Side-chain changes in a minibinder against a DUF4440 protein

This site on a DUF4440 domain-containing protein from Sphingobacteriaceae mixes aromatic and aliphatic side chains with charged and polar ones. A binder, here an 82-residue helical minibinder, must cover nonpolar surface while compensating for the water it strips from polar groups. All structures and outcomes below are computed predictions, and none comes from an experiment.

Target sequence: MEREILKLEEQIVAAILSSDVAVLDHVLHDQLVFVNHLGMTLSKKQDLAPHITGDLKITGLVASDLQLRVFGDTCVVLVTKDIRGSYLNQPFDSKLKFTRIWKSFDGNWKVIAASSVPVG

Starting binder: EPSLSGASRREVRALFRQAQEAARQGSPSLMEIVARIYRVLRAENAVELAPELIREFLPELPDPREREVNRRVTRAMALFSA

Backbone model:
């Protein structure tokens, strides 16, 4: 259970670094609700769009302080990410703490909700 | 498919100008202004127009100071994925 979620979290990191939209599309629930660091609520389509267009390119992604809490068919993940990349060709560094909610659907884990906040 | 109404486009242009001024001053209000831009866009189902609006209102300029101002606003508008 926890081992499976840890593997999925690693797959998300790899997919973001390679802009593998097929993997991201698979692990994100179609009704995903994401509240980003600006307080915006984004859909799955809006979340994937910068990867699809190439507007967002992630070149470094280091996860730290990962914590999991399993509640039956639901798992809450907390993780801090140091993010390096470019947006519309402008380089950035950012550090965000994510809360990600995983839910099992007949043995298939999907992210149903997430939020991020800046870390100093 | 969706586009901004004339009123909303004028509001967004004014907010982009405010964001440029905040970036020029190093003001912490930059992120609040960016959030306001996205609230206008979201209200019209136009968030996907943000890259186009950035290209229009925040072009690469020959003056290095103004170029850096536009780059700071662009970076602040990055939408990170879940």
């Amino acid at each position: 259970m926890e081992r499976e979620i840890l593997k999925l979290e690693e797959q998300i990191v790899a997919a973001i670094l390679s802009s593998d939209v097929a993997v991201l599309d698979h692990v994100l629930h179609d009704q995903l609700v994401f509240v980003n660091h600006l307080g915006m609520t984004l859909s799955k389509k809006q979340d994937l769009a910068p990867h699809i267009t190439g507007d967002l390119k992630i070149t470094g992604l280091v996860a730290s302080d990962l914590q999991l809490r399993v509640f039956g068919d639901t798992c809450v993940v907390l993780v801090t990410k140091d993010i390096r990349g470019s947006y519309l060709n402008q380089p950035f560094d950012s550090k965000l703490k994510f809360t990600r909610i995983w839910k099992s659907f007949d043995g298939n884990w999907k992210v149903i909700a997430a939020s991020s906040v800046p870390v100093g | 498919e969706p586009s901004l109404s004339g009123a909303s486009r004028r509001e967004v242009r004014a907010l982009f100008r405010q964001a440029q001024e905040a970036a020029r001053q190093g003001s912490p209000s930059l992120m609040e202004i960016v959030a306001r831009i996205y609230r206008v866009l979201r209200a019209e189902n136009a968030v996907e127009l943000a890259p186009e609006l950035i290209r229009e209102f925040l072009p690469e300029l020959p003056d290095p100071r103004e170029r850096e101002v536009n780059r700071r606003v662009t970076r602040a508008m990055a939408l990170f994925s879940a």

In the starting model, the binder's second helix lies against target Leu38 and Met40, its third against target Met40, Asp55 and Leu88, and its fourth against target Leu88, Gln90 and Phe92. Its C-terminal tail reaches the target's strands. Every change is made in the binder, and each mutant is built from and compared with the current lead, the best design so far.

1. Isoleucine 54, in the third helix, rests against target Leu88. What follows from changing isoleucine 54 to phenylalanine? Result: Predicted affinity is about the same, and the starting design remains the current lead. The ring touches target Leu88 and Gln90, but binder Arg55 loses its salt bridge to target Asp55, and the hydrogen bonds around Gln90 rearrange. Gains and losses may cancel.

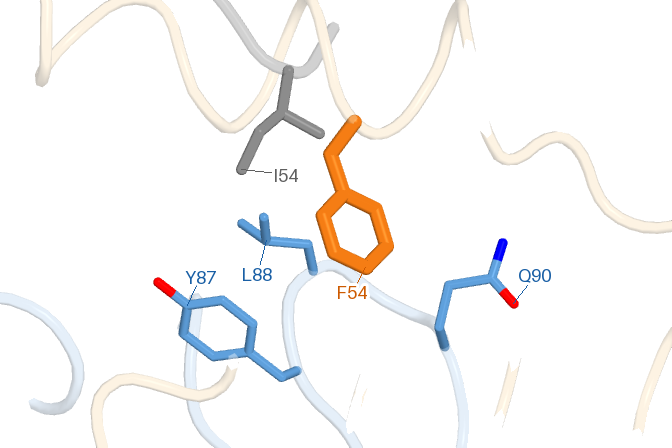
Isoleucine 54 to phenylalanine, with the old side chain gray, the new one orange, and target Tyr87, Leu88 and Gln90 blue. The close-ups each come from a single predicted structure, whose polar contacts are dashed; the description keeps to bonds found in a majority of the models.

2. Proline 51, in the same helix, lies against target Asp55 and Leu88. How does proline 51 to glutamate fare? Result: The change is predicted to weaken binding and is dropped. The mutant cannot be placed reliably on the target, so its contacts are unknown, though repulsion between glutamate and target Asp55 is plausible.

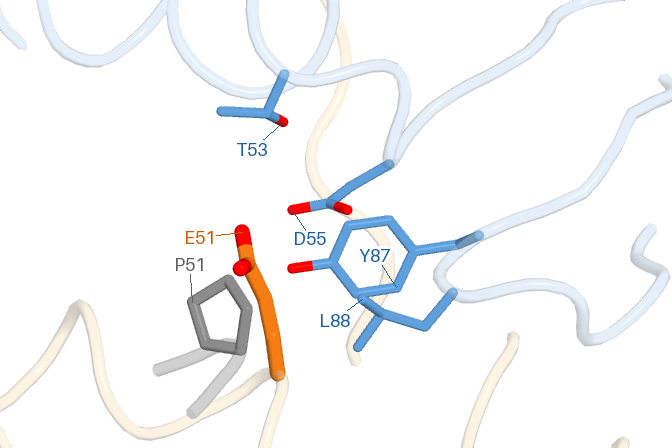
Proline 51 to glutamate, beside target Thr53, Asp55, Tyr87 and Leu88.

3. In the tail, phenylalanine 80 contacts target His37, Leu56, Phe92, Ser94 and Leu96. What is the effect of phenylalanine 80 to proline? Result: Predicted affinity increases greatly, and this mutant becomes the current lead. Proline sits against target Ile83 and Leu96, while binder Ala78 gains target Phe92, binder Arg75 gains target Pro91, and binder Ala35 replaces Val34 against target Leu38. Proline restricts the backbone, so it may hold the tail in a shape that seats its neighbors better.

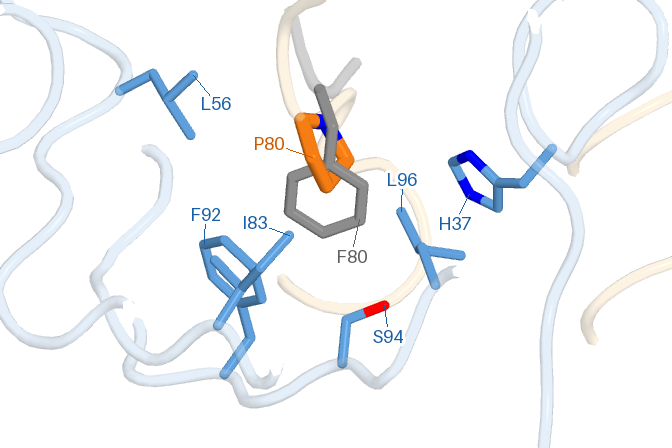
Phenylalanine 80 to proline, among target His37, Leu56, Ile83, Phe92, Ser94 and Leu96.

4. Arginine 71, in the fourth helix, touches and hydrogen-bonds to target Gln90. Does changing arginine 71 to glutamine matter? Result: The two designs are roughly level by the score, so the current lead stands. Glutamine still touches target Gln90, but the hydrogen bonds from this position and binder Glu60 disappear, suggesting that they contribute little.

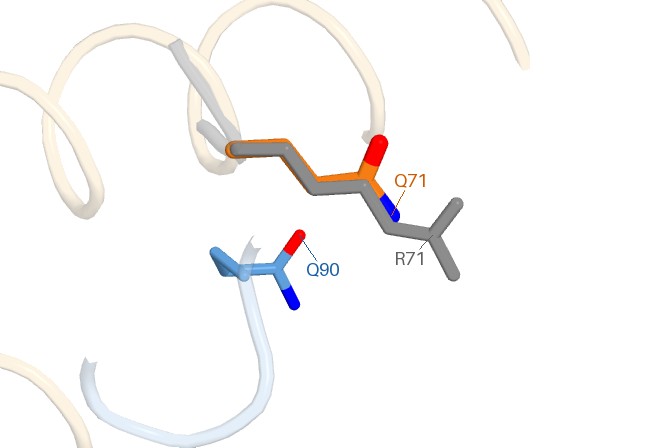
Arginine 71 to glutamine, next to target Gln90.

5. Leucine 79 contacts target Met40, while alanine 82 meets target Phe34 and hydrogen-bonds through its backbone to target Asp47 and Arg100. What happens with leucine 79 to alanine plus alanine 82 to leucine? Result: The predicted effect is strongly negative, and neither is kept. Binder Ala79 gives up target Met40 and only grazes the surface. Binder Leu82 retains alanine's contacts and adds others, including target Leu28, Leu32 and Ala114. Either lost packing at 79 or crowding at 82 could be responsible.

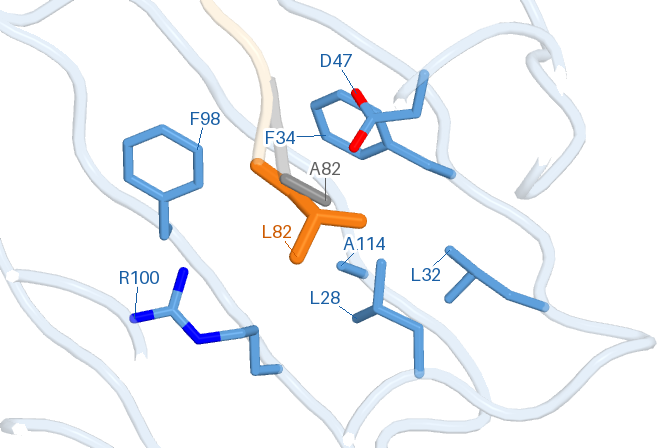
Alanine 82 to leucine, among target Leu28, Leu32, Phe34, Asp47, Arg100 and Ala114.

6. Methionine 77, in the fourth helix, brushes target Tyr87, and serine 81, in the tail, hydrogen-bonds to target His51. How do methionine 77 to leucine and serine 81 to asparagine fare together? Result: The mutant is inferior by the score and is set aside. Leucine likewise brushes Tyr87, asparagine keeps the bond and presses against His51, and binder Ala35 leaves target Leu38. Extra bulk at 81 may shift the binder, but neither change is tested alone.

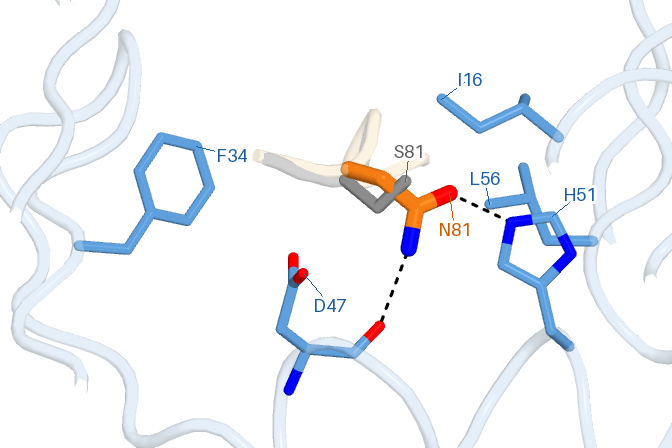
Serine 81 to asparagine, near target Ile16, Phe34, Asp47, His51 and Leu56.

7. In the current lead, isoleucine 54 touches target Tyr87 and Leu88, and arginine 71 bonds to target Gln90. What comes of isoleucine 54 to valine with arginine 71 to alanine? Result: The pair is predicted to strengthen binding, and both are carried forward. Valine keeps contact with target Leu88 and alanine with Gln90. Binder Arg75 now hydrogen-bonds to the backbone of target Pro91, and binder Met77 settles on target Tyr87, although binder Glu60 loses its bond to Gln90. Smaller side chains may let the fourth helix seat better, but the credit cannot be divided.

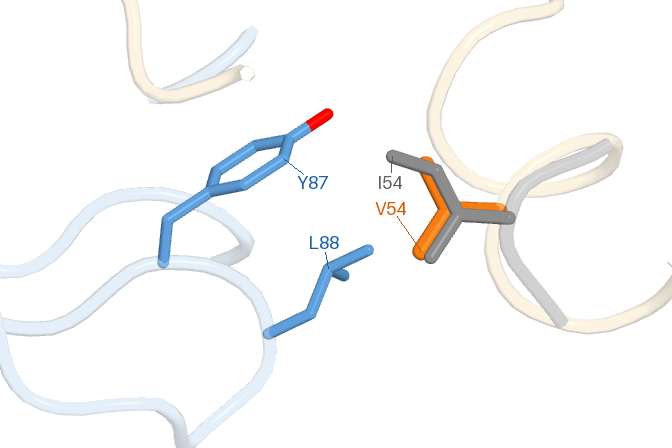
Isoleucine 54 to valine, beside target Tyr87 and Leu88.

8. Glutamate 48, in the third helix, skims target Gln46, and serine 81 bonds to target His51. What do glutamate 48 to asparagine and serine 81 to histidine do? Result: Predicted affinity decreases, and the current lead is retained. Asparagine makes no lasting contact, while histidine keeps the bond and leans on target Ile16 and His51. Binder Arg42 stops packing against target Thr41. The ring may fit poorly, though the change at 48 could also contribute.

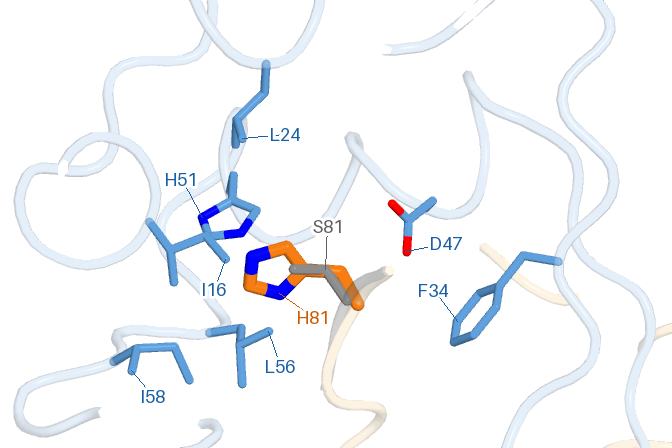
Serine 81 to histidine, near target Ile16, Phe34, Asp47 and His51.

9. Glycine has no side chain to bond with target His51. What is the effect of serine 81 to glycine? Result: The predicted effect is about neutral, and serine stays. Glycine only grazes target Phe34, Asp47 and Phe98, while binder Leu79 gains target Leu38 and binder Pro80 gains target Phe92. The hydrogen bond seems either dispensable or offset by this packing.

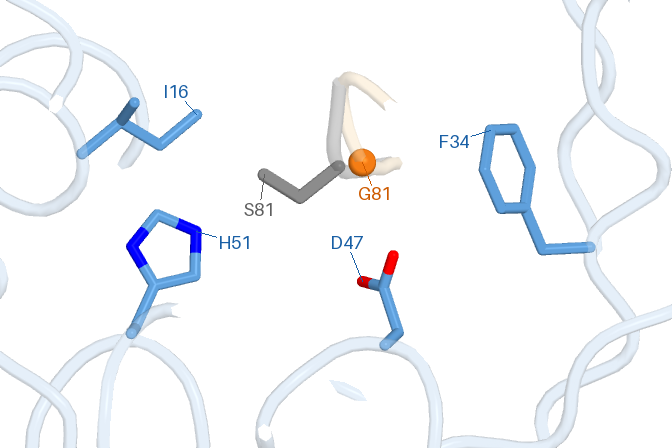
Serine 81 to glycine, with target Ile16, Phe34, Asp47 and His51.

10. Arginine 39, in the second helix, has no persistent target partner, and methionine 77 rests on target Tyr87. How does arginine 39 to alanine with methionine 77 to valine compare? Result: It is far inferior by the score and is discarded. No dependable model of the complex emerges. Short, branched valine may miss Tyr87 or destabilize the helix, but a role for the arginine cannot be excluded.

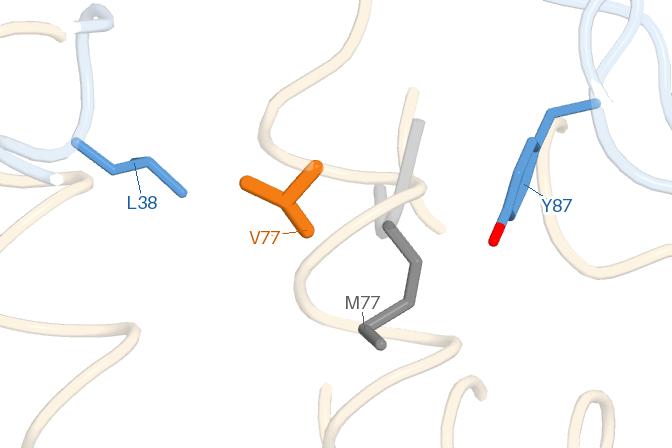
Methionine 77 to valine, with target Leu38 and Tyr87.

11. Proline 51 still meets target Asp55 and Leu88. What follows from proline 51 to phenylalanine? Result: Predicted affinity decreases sharply, so proline stays. The binder's placement becomes uncertain. Since both a charged and an aromatic replacement lose ground, proline's compactness or backbone geometry probably matters here.

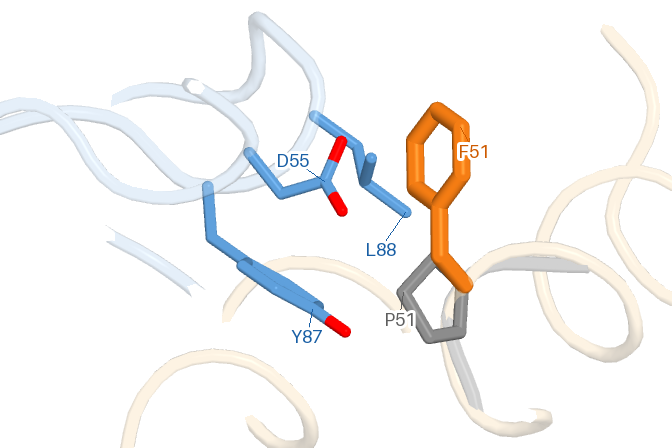
Proline 51 to phenylalanine, overlaid on the earlier design's pose beside target Asp55, Tyr87 and Leu88.

12. Valine 47, in the third helix, lightly touches target Gln46 in this model, and alanine 78, in the tail, nestles against target Tyr87 and Phe92. What about valine 47 to serine plus alanine 78 to leucine? Result: The pair is predicted to weaken binding greatly and is dropped. There is no trustworthy bound structure to inspect. Leucine may be too large beside the two rings, or serine may remove useful nonpolar surface.

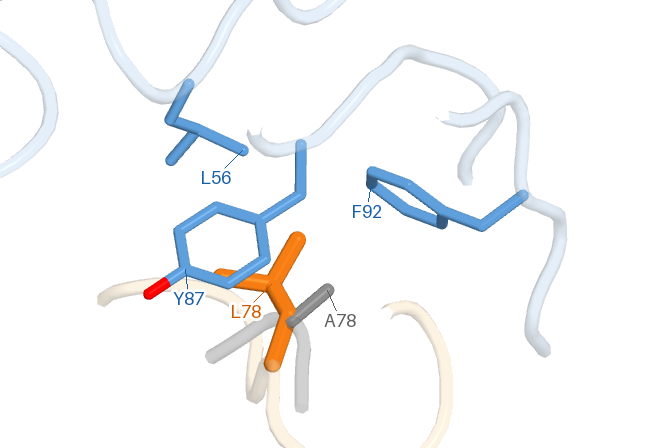
Alanine 78 to leucine, near target Leu56, Tyr87 and Phe92.

13. Leucine 61, in a loop, makes no regular target contact, and threonine 74, in the fourth helix, touches target Leu88 and Gln90. How do leucine 61 to proline and threonine 74 to isoleucine fare? Result: Predicted affinity hardly moves, and neither is adopted. Proline also finds no partner, isoleucine adds target Tyr87, and binder Arg42 loses its packing with target Thr41. Isoleucine branches as threonine does, which may be why it appears tolerated.

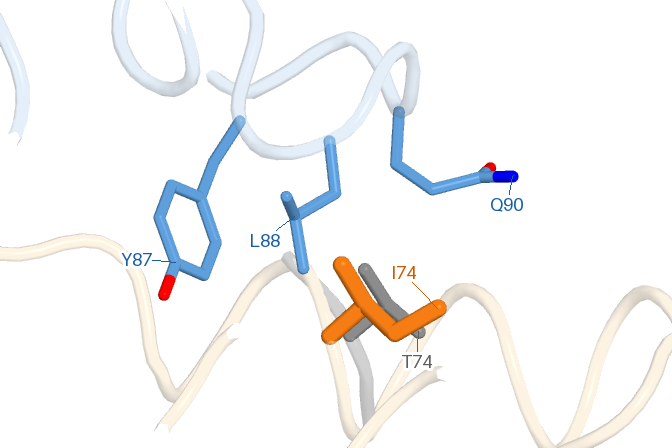
Threonine 74 to isoleucine, beside target Tyr87, Leu88 and Gln90.

14. Alanine 78 contacts target Tyr87 and Phe92, and alanine 82 contacts target Phe34, Asp47 and Arg100. What happens with alanine 78 to isoleucine and alanine 82 to methionine? Result: The predicted effect is large and negative, so both alanines remain. Isoleucine still meets both rings, but methionine keeps only the backbone bond to target Asp47. Among other shifts, binder Met77 leaves target Tyr87. Added bulk at either position may displace the tail.

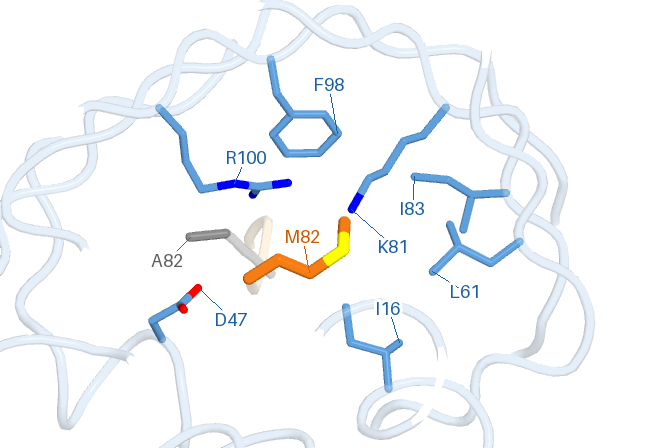
Alanine 82 to methionine, among target Ile16, Asp47, Ile83, Phe98 and Arg100.

15. Arginine 42, in the second helix, lies against target Thr41 and hydrogen-bonds to its backbone. What does arginine 42 to serine do? Result: The mutant is superior by the score and becomes the current lead. Serine gives up Thr41 and merely brushes target Met40, so the contacts do not explain the gain. Immobilizing and desolvating arginine may have cost more than its bond returned.

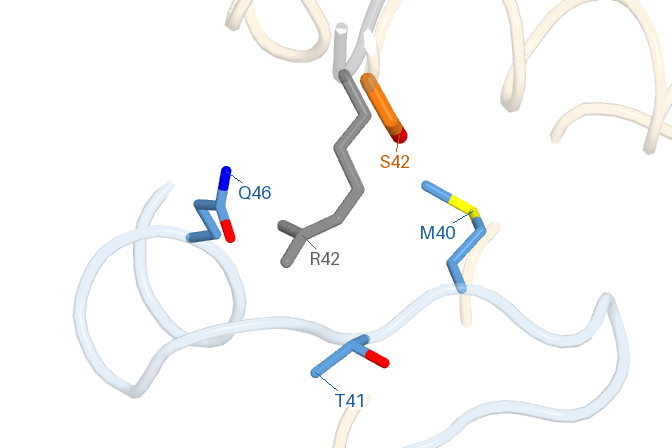
Arginine 42 to serine, near target Met40, Thr41 and Gln46.

16. Serine 81 retains its bond to target His51. How does serine 81 to histidine fare on its own? Result: It is predicted to weaken binding and is not kept. Histidine again bonds to target His51 and lies against it and target Ile16. This change alone therefore carries a penalty, perhaps because the space is tight for a ring.

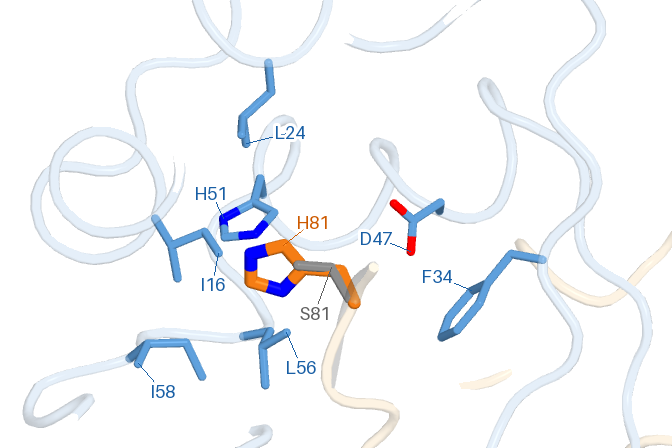
Serine 81 to histidine, with target Ile16, Leu24, His51, Leu56 and Ile58.

17. Glutamate 60, in a loop, now only skims target Gln90. Does changing glutamate 60 to glutamine matter? Result: Predicted affinity is essentially unchanged, and the current lead stands. Glutamine has no stable target contact, suggesting that the charge at this peripheral position matters little.

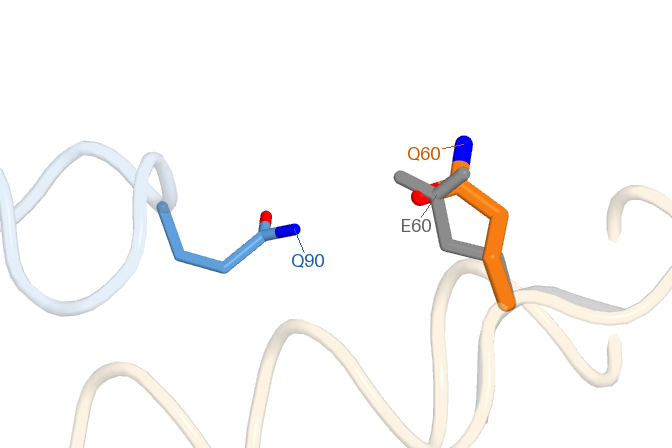
Glutamate 60 to glutamine, with target Gln90.

18. Threonine 74 sits against target Leu88 and Gln90. What comes of threonine 74 to histidine? Result: The predicted effect is negative, and threonine stays. Histidine adds packing and a hydrogen bond to the backbone of target Tyr87. However, binder Arg75 loses its bond to target Pro91, binder Pro51 leaves target Asp55, and binder Ala71 leaves target Gln90. These losses may outweigh the contacts gained here and in the tail.

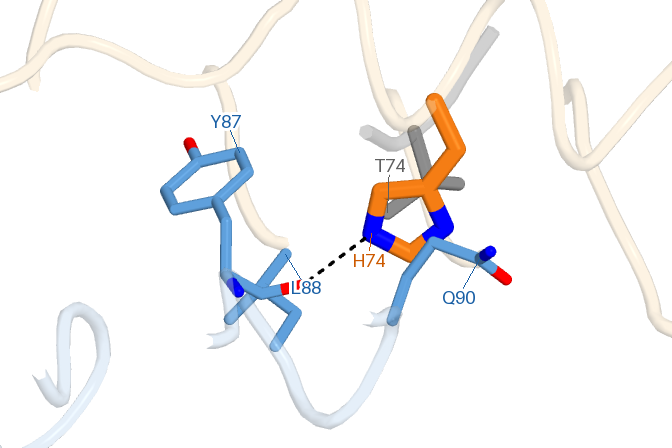
Threonine 74 to histidine, beside target Tyr87, Leu88 and Gln90.

The best design overall is mutant 15, which is far superior to the start by the score and has a confidently predicted interface. It carries arginine 42 to serine, isoleucine 54 to valine, arginine 71 to alanine and phenylalanine 80 to proline.

Final binder: EPSLSGASRREVRALFRQAQEAARQGSPSLMEIVARIYRVLSAENAVELAPELVREFLPELPDPREREVNARVTRAMALPSA

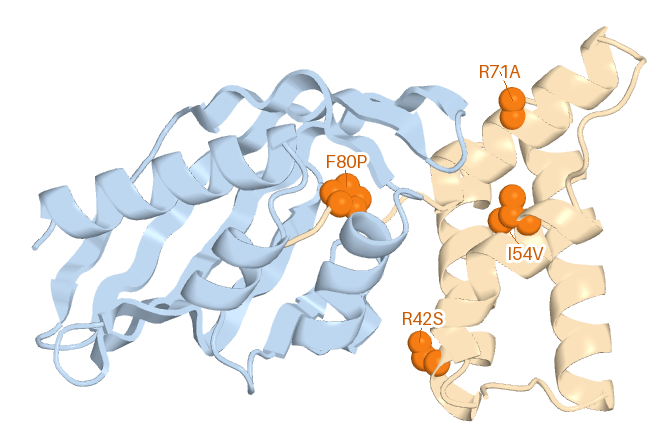
The whole final complex, with the target pale blue, the binder pale orange, and side chains that differ from the start as orange spheres.

For this target, the predictions favor a compact tail. Binder Pro80, against target Ile83 and Leu96, gives the largest predicted gain. Around it, binder Ala78 meets target Tyr87 and Phe92, binder Leu79 covers target Met40, and binder Ala82 touches target Phe34 while its backbone bonds to target Asp47 and Arg100. Serine or glycine suits binder position 81, near target His51.

On the helices, the favored design sets binder Ala35, Tyr38 and Val47 over the patch formed by target Leu38 and Met40. Binder Pro51, Val54, Ala71, Thr74 and Met77, mostly small or nonpolar, cover target Tyr87, Leu88 and Gln90. Binder Arg55 pairs with target Asp55 and binder Arg75 with the backbone of target Pro91, though neither arginine is varied.

The predictions disfavor glutamate or phenylalanine at binder position 51 and histidine at 74 or 81, and they prefer serine to arginine at 42. Paired changes also caution, less certainly, against enlarging 78 or 82, shortening 79 or replacing methionine at 77. An added contact or hydrogen bond does not by itself raise predicted affinity, and how well the rest of the interface stays seated appears to matter more.